Scientist: The target is a four-helix bundle copper-binding protein from Pseudomonadota.

Target sequence: MLSHQPHMQDRVLTQCILDCLDCRQTCLETVLYCLNTGGKHAESAQLRLLYDCIDICQTSADFMLFGSEMHAQICTSSAAICERCAQGCDEFADDPRMQACAEMCRRCAASCRHMGMKQAA

Starting binder: GKSLKERAKEALKGKDPKYRKAANLIIDVIDSNLSEEAIEKAYEFVKENMSLKEFYYIINPLLELLMEDGDEEGGDPAYEFMLTFEERKRREQ

Modelled complex:
């Protein structure tokens, strides 16, 4: 079979990339949902949390896809930003759409925290 | 210094007691480096007592503590448990 096993590192990296892209997509859809819903959903503070998450998730995915030596450092920031976004979504406790977004952001944060502890020498 | 269990207890202070119980079981998975016994105990408790959303609420503080320490030896089994849990939950649906 395979004589070397790059797939363990490739699998973890691939999963983190996919989690970031999924989180980005979820947050983009949530922005549109929030704008259509209006009110507290559409307040600038809430939208900023979603937009920050969108931007950092795309950046993290790009760093990982390009093989950047710095991707772990970017993922550390992504974890914090995704967690803040999840906390913002949590404020809408009775809204299943916002709760689903929080769940995805925390899944992404977990993957990014794991990637962030992978220090390059 | 403080053990990971003590630090996790502090991070989850004031939350539902089941969260600390789950965290302790996941730390047993970490400390045993993915022993099947520890995985089964943690999986059964988490599956029975909490949602996937609640699981992420618990695993993230653990991963953050490990990330702050740069502790790959703890971080790798913690993350692997997360993937194992997700795969088993998907198969049971």
């Amino acid at each position: 079979m395979l004589s070397h096993q790059p797939h363990m590192q490739d699998r973890v990296l691939t999963q983190c990339i996919l989690d970031c892209l999924d989180c980005r997509q979820t947050c983009l859809e949530t922005v549109l949902y929030c704008l259509n819903t209006g009110g507290k959903h559409a307040e600038s503070a809430q939208l900023r949390l979603l937009y920050d998450c969108i931007d950092i998730c795309q950046t993290s995915a790009d760093f990982m896809l390009f093989g950047s030596e710095m991707h772990a450092q970017i993922c550390t920031s992504s974890a914090a930003i995704c967690e803040r976004c999840a906390q913002g979504c949590d404020e809408f406790a009775d809204d299943p759409r916002m709760q689903a977004c929080a769940e995805m952001c925390r899944r992404c944060a977990a993957s990014c925290r794991h990637m962030g502890m992978k220090q390059a020498a | 210094g403080k053990s990971l269990k003590e630090r996790a207890k502090e991070a989850l202070k004031g939350k539902d007691p089941k969260y600390r119980k789950a965290a302790n079981l996941i730390i047993d998975v970490i400390d045993s480096n993915l022993s099947e016994e520890a995985i089964e105990k943690a999986y059964e408790f988490v599956k029975e007592n909490m949602s996937l959303k609640e699981f992420y609420y618990i695993i993230n503080p653990l991963l953050e503590l490990l990330m702050e320490d740069g502790d790959e030896e703890g971080g790798d089994p913690a993350y692997e448990f997360m993937l194992t849990f997700e795969e088993r939950k998907r198969r049971e649906q």

All the structures and binding effects we discuss are computed predictions, with no laboratory measurement behind them.

The first candidate is p.Glu86Asp. What does that swap do?

Colleague: Glu86, on the binder's fifth helix, forms a salt bridge with the target's Arg107. Replacing it is predicted to be very harmful, and the binder no longer has a reliable placement. Aspartate keeps the charge but is one carbon shorter, so reach probably matters here. The starting design remains the current lead.

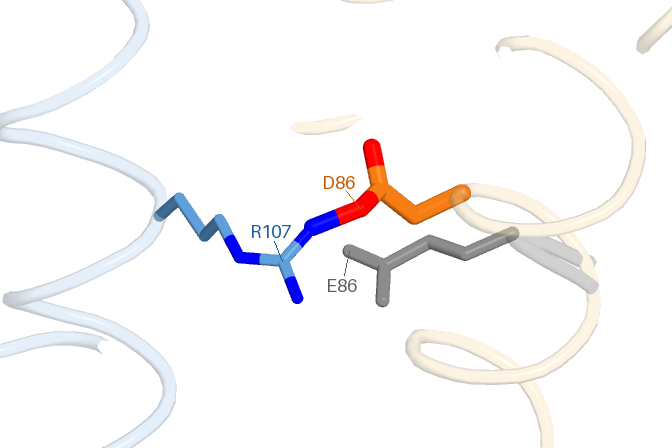
The p.Glu86Asp swap near the target's Arg107, with the old side chain in gray, the new one in orange and target residues in blue. These views use one predicted model apiece and draw its polar contacts as dashes; only those that persist from model to model count as bonds in the text.

Scientist: What about p.Tyr57Arg with p.Glu86Ile?

Colleague: Tyr57, on the binder's fourth helix, lies against the target's Arg106, and Glu86 pairs with its Arg107. This candidate is a far poorer predicted binder, with no trustworthy docking. It removes a negative charge and adds a positive one opposite those arginines. Either could hurt, and their effects can't be separated.

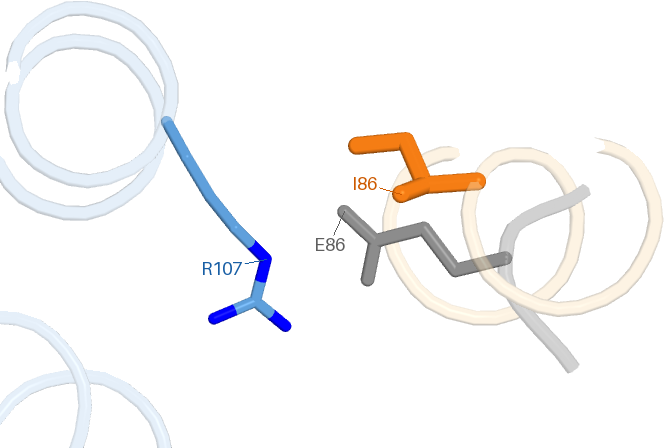
The p.Glu86Ile swap beside the target's Arg107, with the variant overlaid on the earlier design's pose.

Scientist: How does p.Tyr79His fare?

Colleague: Tyr79, on the fifth helix, touches the target's Val12, Ser111 and His114, and hydrogen-bonds to Ser111. The swap is predicted to be strongly harmful, leaving the binder's position uncertain. Histidine is aromatic too, but smaller and more polar, so it may fail to cover the same surface.

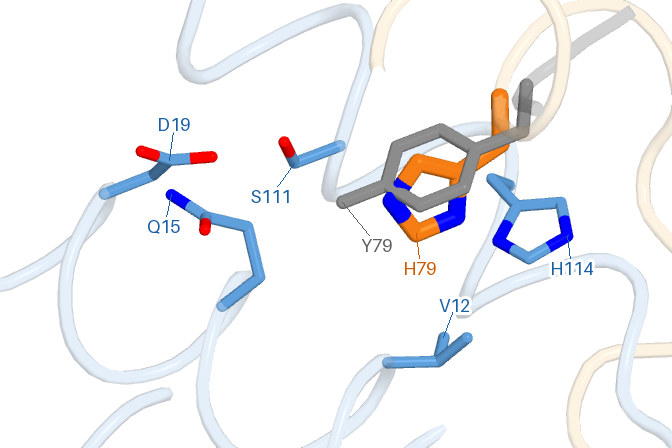
The p.Tyr79His swap among the target's Val12, Ser111 and His114, superimposed on the earlier pose.

Scientist: Suppose we combine p.Glu64Ser and p.Glu80Asn.

Colleague: Both glutamates make salt bridges to the target: Glu64, on the fourth helix, with Arg113, which it also leans against, and Glu80, on the fifth, with Arg11. The result is a much poorer predicted binder. Ser64 still touches Arg113, while Asn80 makes no lasting contact. Losing the charge pairs is the likely cause, though I can't divide the blame.

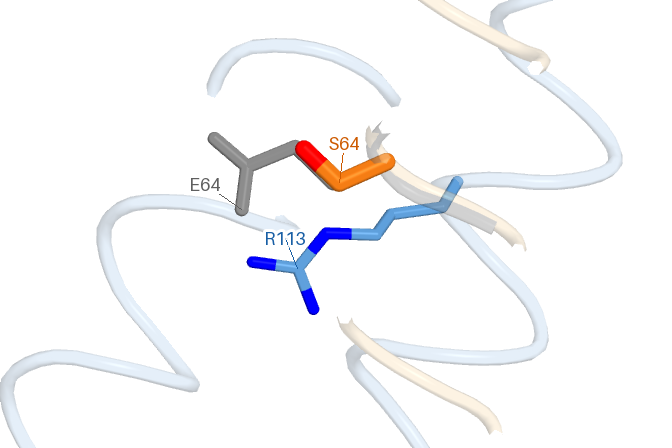
The p.Glu64Ser swap next to the target's Arg113.

Scientist: And p.Met67Gln?

Colleague: Met67, on the fourth helix, rests against the target's Thr76, Arg113, Gly116 and Met117. That swap is predicted to be harmful. Gln67 keeps only Met117. The binder's Glu80 picks up the target's Met8, but Glu64 loses its bridge to Arg113, and the binder's Leu66 and Glu72 stop resting on the target's Met117 and Lys118, respectively. A polar amide probably suits this patch less well than a flexible, greasy thioether.

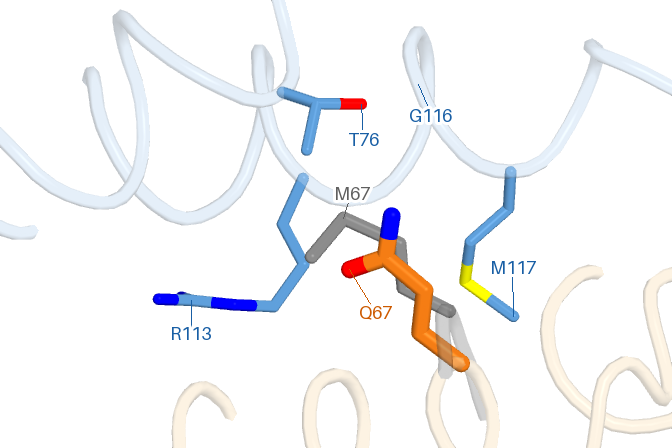
The p.Met67Gln swap with the target's Thr76, Arg113, Gly116 and Met117.

Scientist: What happens with p.Met82Leu?

Colleague: Met82, on the fifth helix, sits against the target's Ala110. With leucine there, the candidate is a far poorer predicted binder and finds no convincing fit. Both side chains are hydrophobic, so shape is the likelier problem: branched leucine may not settle against the target helix as slender methionine does.

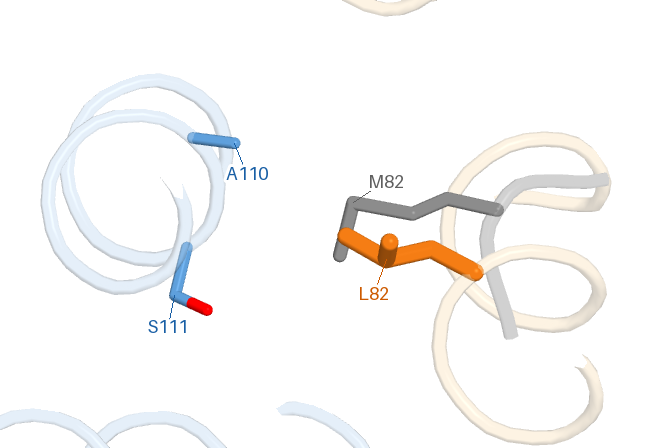
The p.Met82Leu swap near the target's Ala110 and Ser111.

Scientist: Take p.Glu72His together with p.Glu86Gln.

Colleague: Glu72, on the fifth helix, touches the target's Lys118 and hydrogen-bonds to the backbone of its Gln119. Glu86 has the bridge to Arg107. Together the swaps are predicted to be very harmful, and the modelled arrangement becomes unreliable. Each removes an acid facing a basic target residue, which plausibly costs attraction, but neither is isolated here.

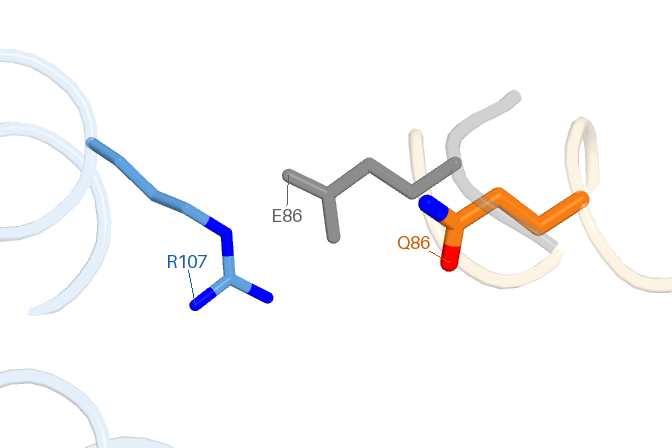
The p.Glu86Gln swap by the target's Arg107, shown on the earlier design's pose.

Scientist: What do the predictions say about p.Glu72Gln plus p.Tyr79Leu?

Colleague: Glu72 meets the target's Lys118 and Gln119, while Tyr79 spans its Val12, Ser111 and His114. This is a much poorer predicted binder, without a dependable binding position. Leucine lacks tyrosine's broad ring, which would fit the histidine result, although the lost charge at 72 could contribute too.

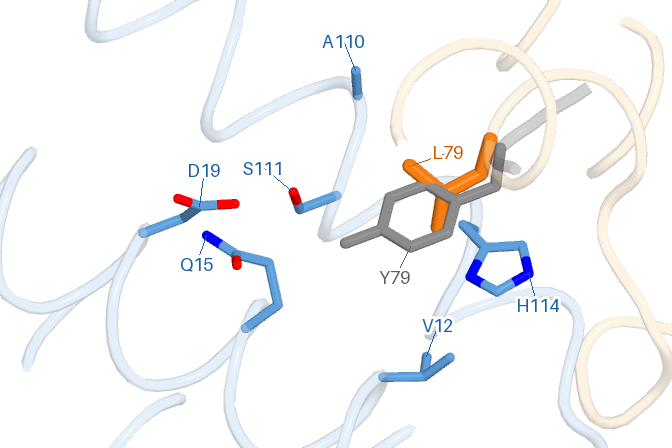
The p.Tyr79Leu swap near the target's Val12, Ser111 and His114, overlaid on the earlier pose.

Scientist: How about p.Asn60Trp and p.Tyr79Ser?

Colleague: Asn60, on the fourth helix, hydrogen-bonds to the target backbone at Arg106 and Ala110, and also to Arg113, while nestling against Ala110 and Arg113. Tyr79 covers the patch around the target's Ser111. The pair is predicted to be severely harmful, and no clear complex emerges. Tryptophan may be too bulky for its site and serine too small for its own; either might be enough.

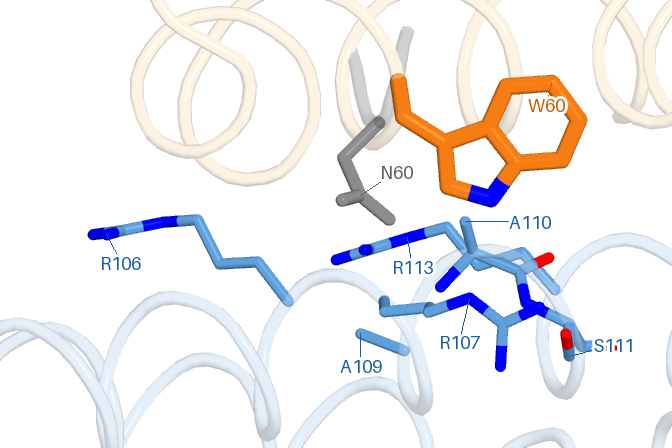
The p.Asn60Trp swap with the target's Arg106, Ala110 and Arg113, superimposed on the earlier pose.

Scientist: And if p.Asn60Ile comes with p.Glu80Asn?

Colleague: Asn60 supplies those hydrogen bonds along the target helix, and Glu80 pairs with the target's Arg11. We get a far poorer predicted binder whose placement is unresolved. Isoleucine's side chain cannot hydrogen-bond, a plausible explanation, but the acid at 80 disappears at the same time.

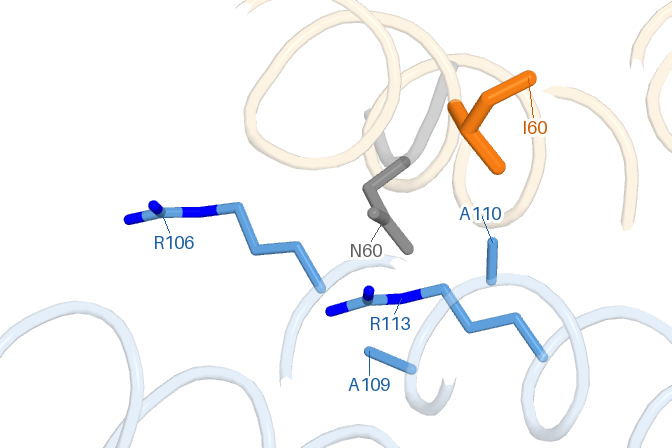
The p.Asn60Ile swap facing the target's Arg106, Ala110 and Arg113, shown on the earlier pose.

Scientist: What does p.Asn60Gln do alone?

Colleague: It replaces the amide that reaches the target's Arg106, Ala110 and Arg113 with a longer one. This is predicted to be very harmful, again with no reliable docking. The chemical group is the same, so the site probably demands exact geometry, since a helix backbone can hardly move to meet a side chain. The starting design is still the current lead.

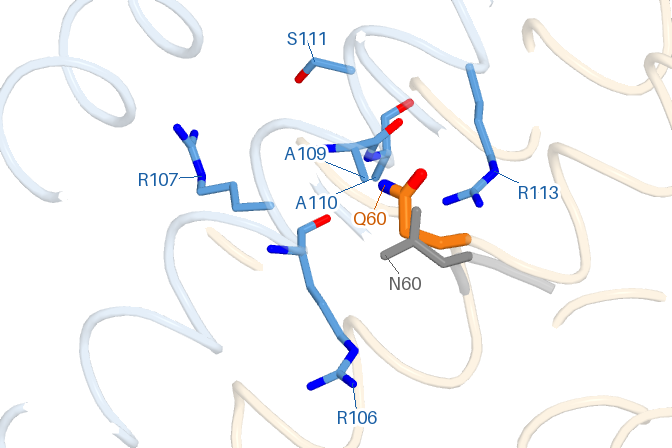
The p.Asn60Gln swap beside the target's Arg106, Ala110 and Arg113, overlaid on the earlier pose.

Scientist: Consider p.Lys53Ser with p.Tyr57Glu.

Colleague: Both are on the fourth helix, where Lys53 hydrogen-bonds to the target's Gln99 and Tyr57 lies against its Arg106. This candidate is a better predicted binder and becomes the current lead, carrying both swaps. Ser53 touches the target's Glu103. Glu57 keeps the Arg106 contact, though it comes near the like-charged Asp90 of the target. The binder's Glu64, Leu66 and Met67 stop resting against the target's Arg113, Met117 and Thr76, respectively. Less positive charge near Arg106 may help, but the contacts don't clearly explain the gain or assign it to either swap.

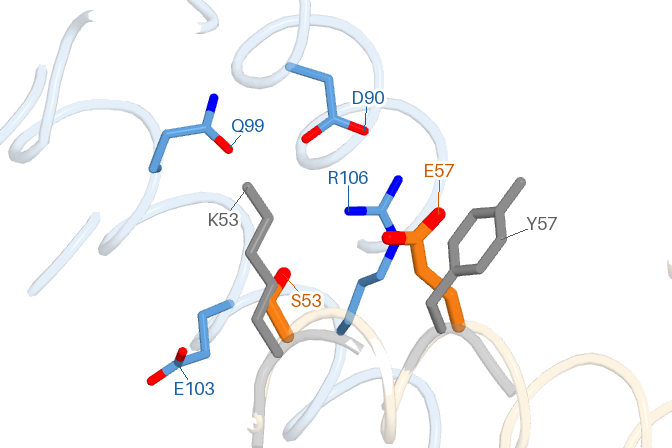
The p.Lys53Ser and p.Tyr57Glu swaps with the target's Asp90, Gln99, Glu103 and Arg106.

Scientist: What is the effect of p.Lys89Leu?

Colleague: Lys89, on the fifth helix, has no persistent contact with the target. The swap is predicted to be harmless, with essentially no change. Leu89 makes no steady contact either, presumably because the position lies outside the interface. It isn't carried forward.

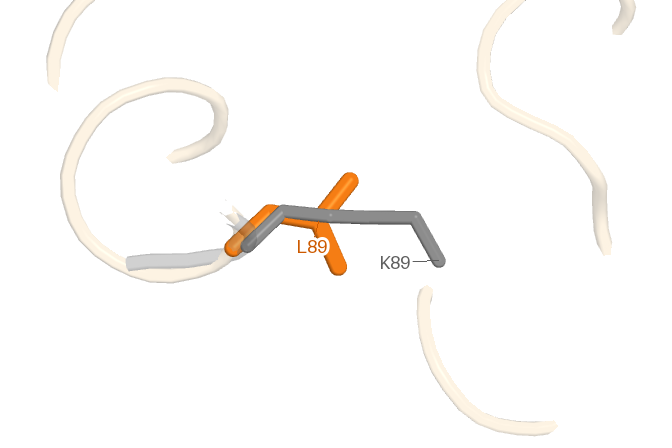
The p.Lys89Leu swap, with no target residue close enough to draw.

Scientist: How does p.Leu63Tyr compare with the current lead?

Colleague: Leu63, on the fourth helix, fits against the target's Ala110 and Arg113. The tyrosine version is a poorer predicted binder. Tyr63 keeps those partners and adds the target's His114 and Met117, and Glu64 leans on Arg113 again, but the binder's Tyr79 loses its hydrogen bond to Ser111. The larger ring may crowd the interface, so touching more residues need not mean fitting better.

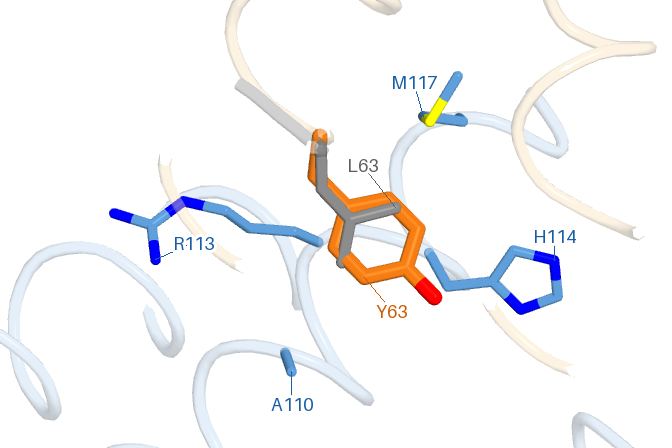
The p.Leu63Tyr swap among the target's Ala110, Arg113, His114 and Met117.

Scientist: And p.Ser3Thr?

Colleague: Ser3 is in a loop near the binder's N-terminus and makes no regular target contact. Changing it is predicted to be neutral. Thr3 also stays clear, which probably explains the indifference. The binder's Glu86 stops lying against the target's Arg107, with no evident cost. The current lead keeps serine.

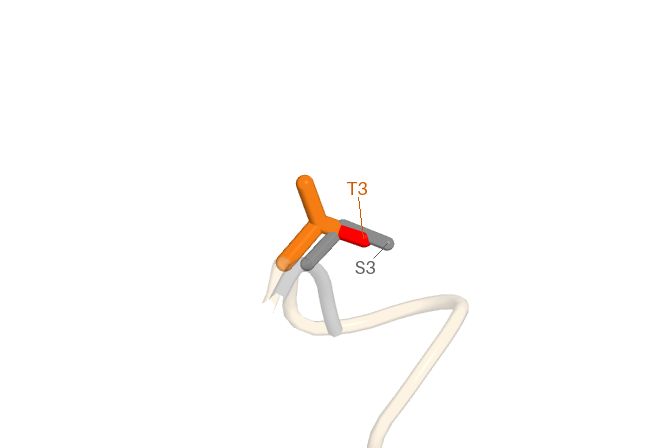
The p.Ser3Thr swap, with no target residue near enough to show.

Scientist: What comes of p.Glu57Tyr with p.Pro77Ala?

Colleague: Glu57 touches the target's Arg106 and sits near its Asp90, while Pro77, in the fifth helix, has no stable target contact. The combination is predicted to be helpful, and both swaps enter the current lead. The restored Tyr57 lies against Arg106 without the like-charge pairing, and Ala77 stays off the target. Relief of repulsion or a steadier helix could be responsible, and I can't tell which. Tyr79 loses its hydrogen bond to the target's Ser111 here too, so that bond seems dispensable.

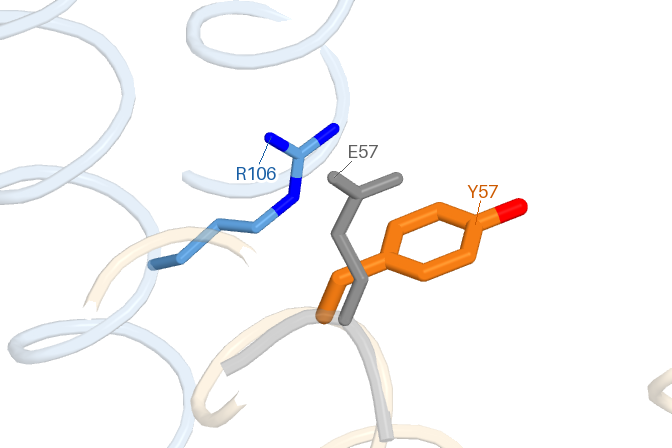
The p.Glu57Tyr swap next to the target's Arg106.

Scientist: What about p.Glu80Gln and p.Glu86Gln?

Colleague: In the current lead, Glu80 only grazes the target's Met8, whereas Glu86 rests against its Arg107 and forms the salt bridge. This candidate is a poorer predicted binder. Gln80 has no lasting contact and Gln86 just brushes Arg107, although Tyr79 regains its bond to Ser111. I suspect the lost bridge, given the earlier results at 86, but the swaps come together.

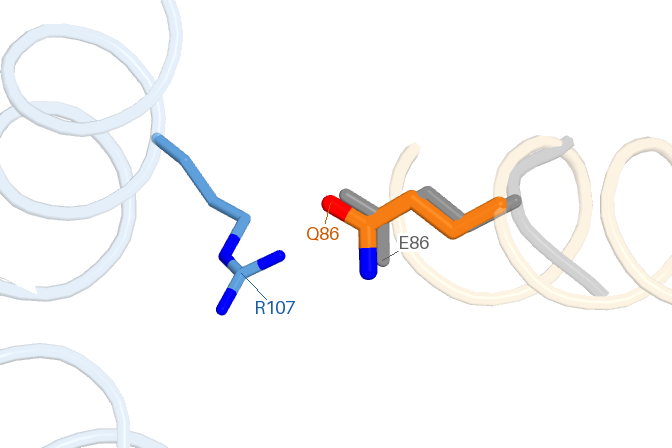
The p.Glu86Gln swap beside the target's Arg107.

Scientist: How does p.Pro61Val turn out?

Colleague: Pro61 sits within the fourth helix, next to the binder's Asn60, without a steady target contact. The swap is predicted to be helpful and joins the current lead. Val61 doesn't engage the target either. Elsewhere, Ser53 gains a hydrogen bond to the target's Arg106, Tyr57 leaves that arginine, and Tyr79 leaves the target's Val12. Proline lacks the backbone NH that helices use for hydrogen bonding, so replacing it may let this helix present its side chains better.

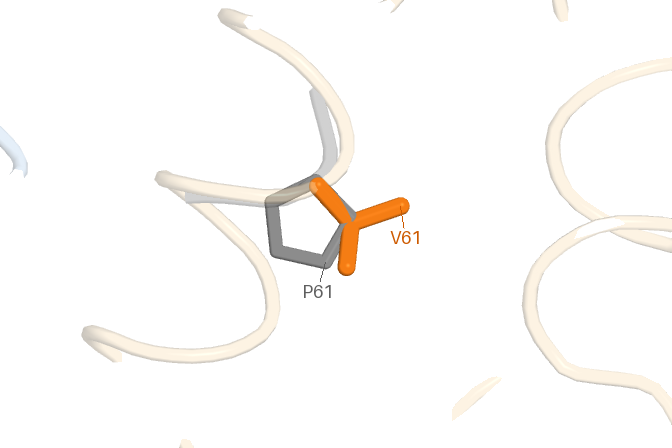
The p.Pro61Val swap, with no target residue within drawing range.

Scientist: And p.Glu64Leu with p.Glu72Lys?

Colleague: Glu64 now forms a salt bridge with the target's Arg113, and Glu72 with its Lys118. The outcome is a far poorer predicted binder with no credible placement. One charge is erased and the other reversed opposite a lysine, so lost attraction and added repulsion are both plausible causes. Neither swap is kept.

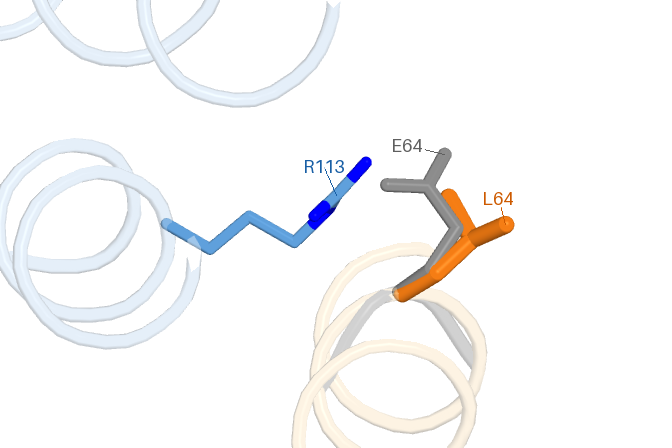
The p.Glu64Leu swap near the target's Arg113, superimposed on the earlier design's pose.

Scientist: Which design is best overall?

Colleague: The one carrying p.Lys53Ser, p.Pro61Val and p.Pro77Ala, with Tyr57 restored. It is a far better predicted binder than the starting design, and its interface is modelled with confidence.

Final sequence: GKSLKERAKEALKGKDPKYRKAANLIIDVIDSNLSEEAIEKAYEFVKENMSLSEFYYIINVLLELLMEDGDEEGGDAAYEFMLTFEERKRREQ

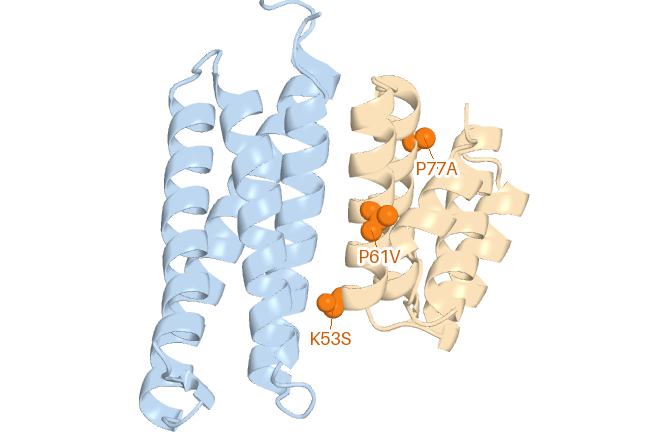
The whole final complex, with the target in pale blue, the binder in pale orange and side chains that differ from the start as orange spheres.

Scientist: So what does this target want from a binder?

Colleague: The predictions favor the binder's fourth and fifth helices lying along the target's stretch from Glu103 to Lys118. That surface is rich in positive charge, and the binder answers with acids: Glu86 for Arg107, Glu64 for Arg113, and Glu72 and Asp76 for Lys118, with Asp76 also bonding to His114. Glutamate's length appears to matter at 86, while the evidence at 64 and 72 comes from paired swaps, and Asp76 is never varied.

In the middle, they favor precise shapes. Binder position 60 wants asparagine to reach the target backbone, with Leu63 and unbranched Met82 against the target's Ala110. Tyr79 supplies a broad ring over the target's Ser111 and His114, and nonpolar Met67 meets its Met117. At the other end, the binder's Leu52 and Ser53 touch the target's Glu103, Ser53 bonds to its Arg106, Tyr56 spans its Glu103, Arg106 and Arg107, and Tyr57 now rests on its Glu83. Leu52 and Tyr56 also go untested.

The predictions argue against stripping or reversing the bridging charges, adding bulk at 63, and assuming that a similar residue is safe at 60, 79, 82 or 86. They favor replacing the helical proline at 61, and possibly the one at 77, even though neither holds the target directly.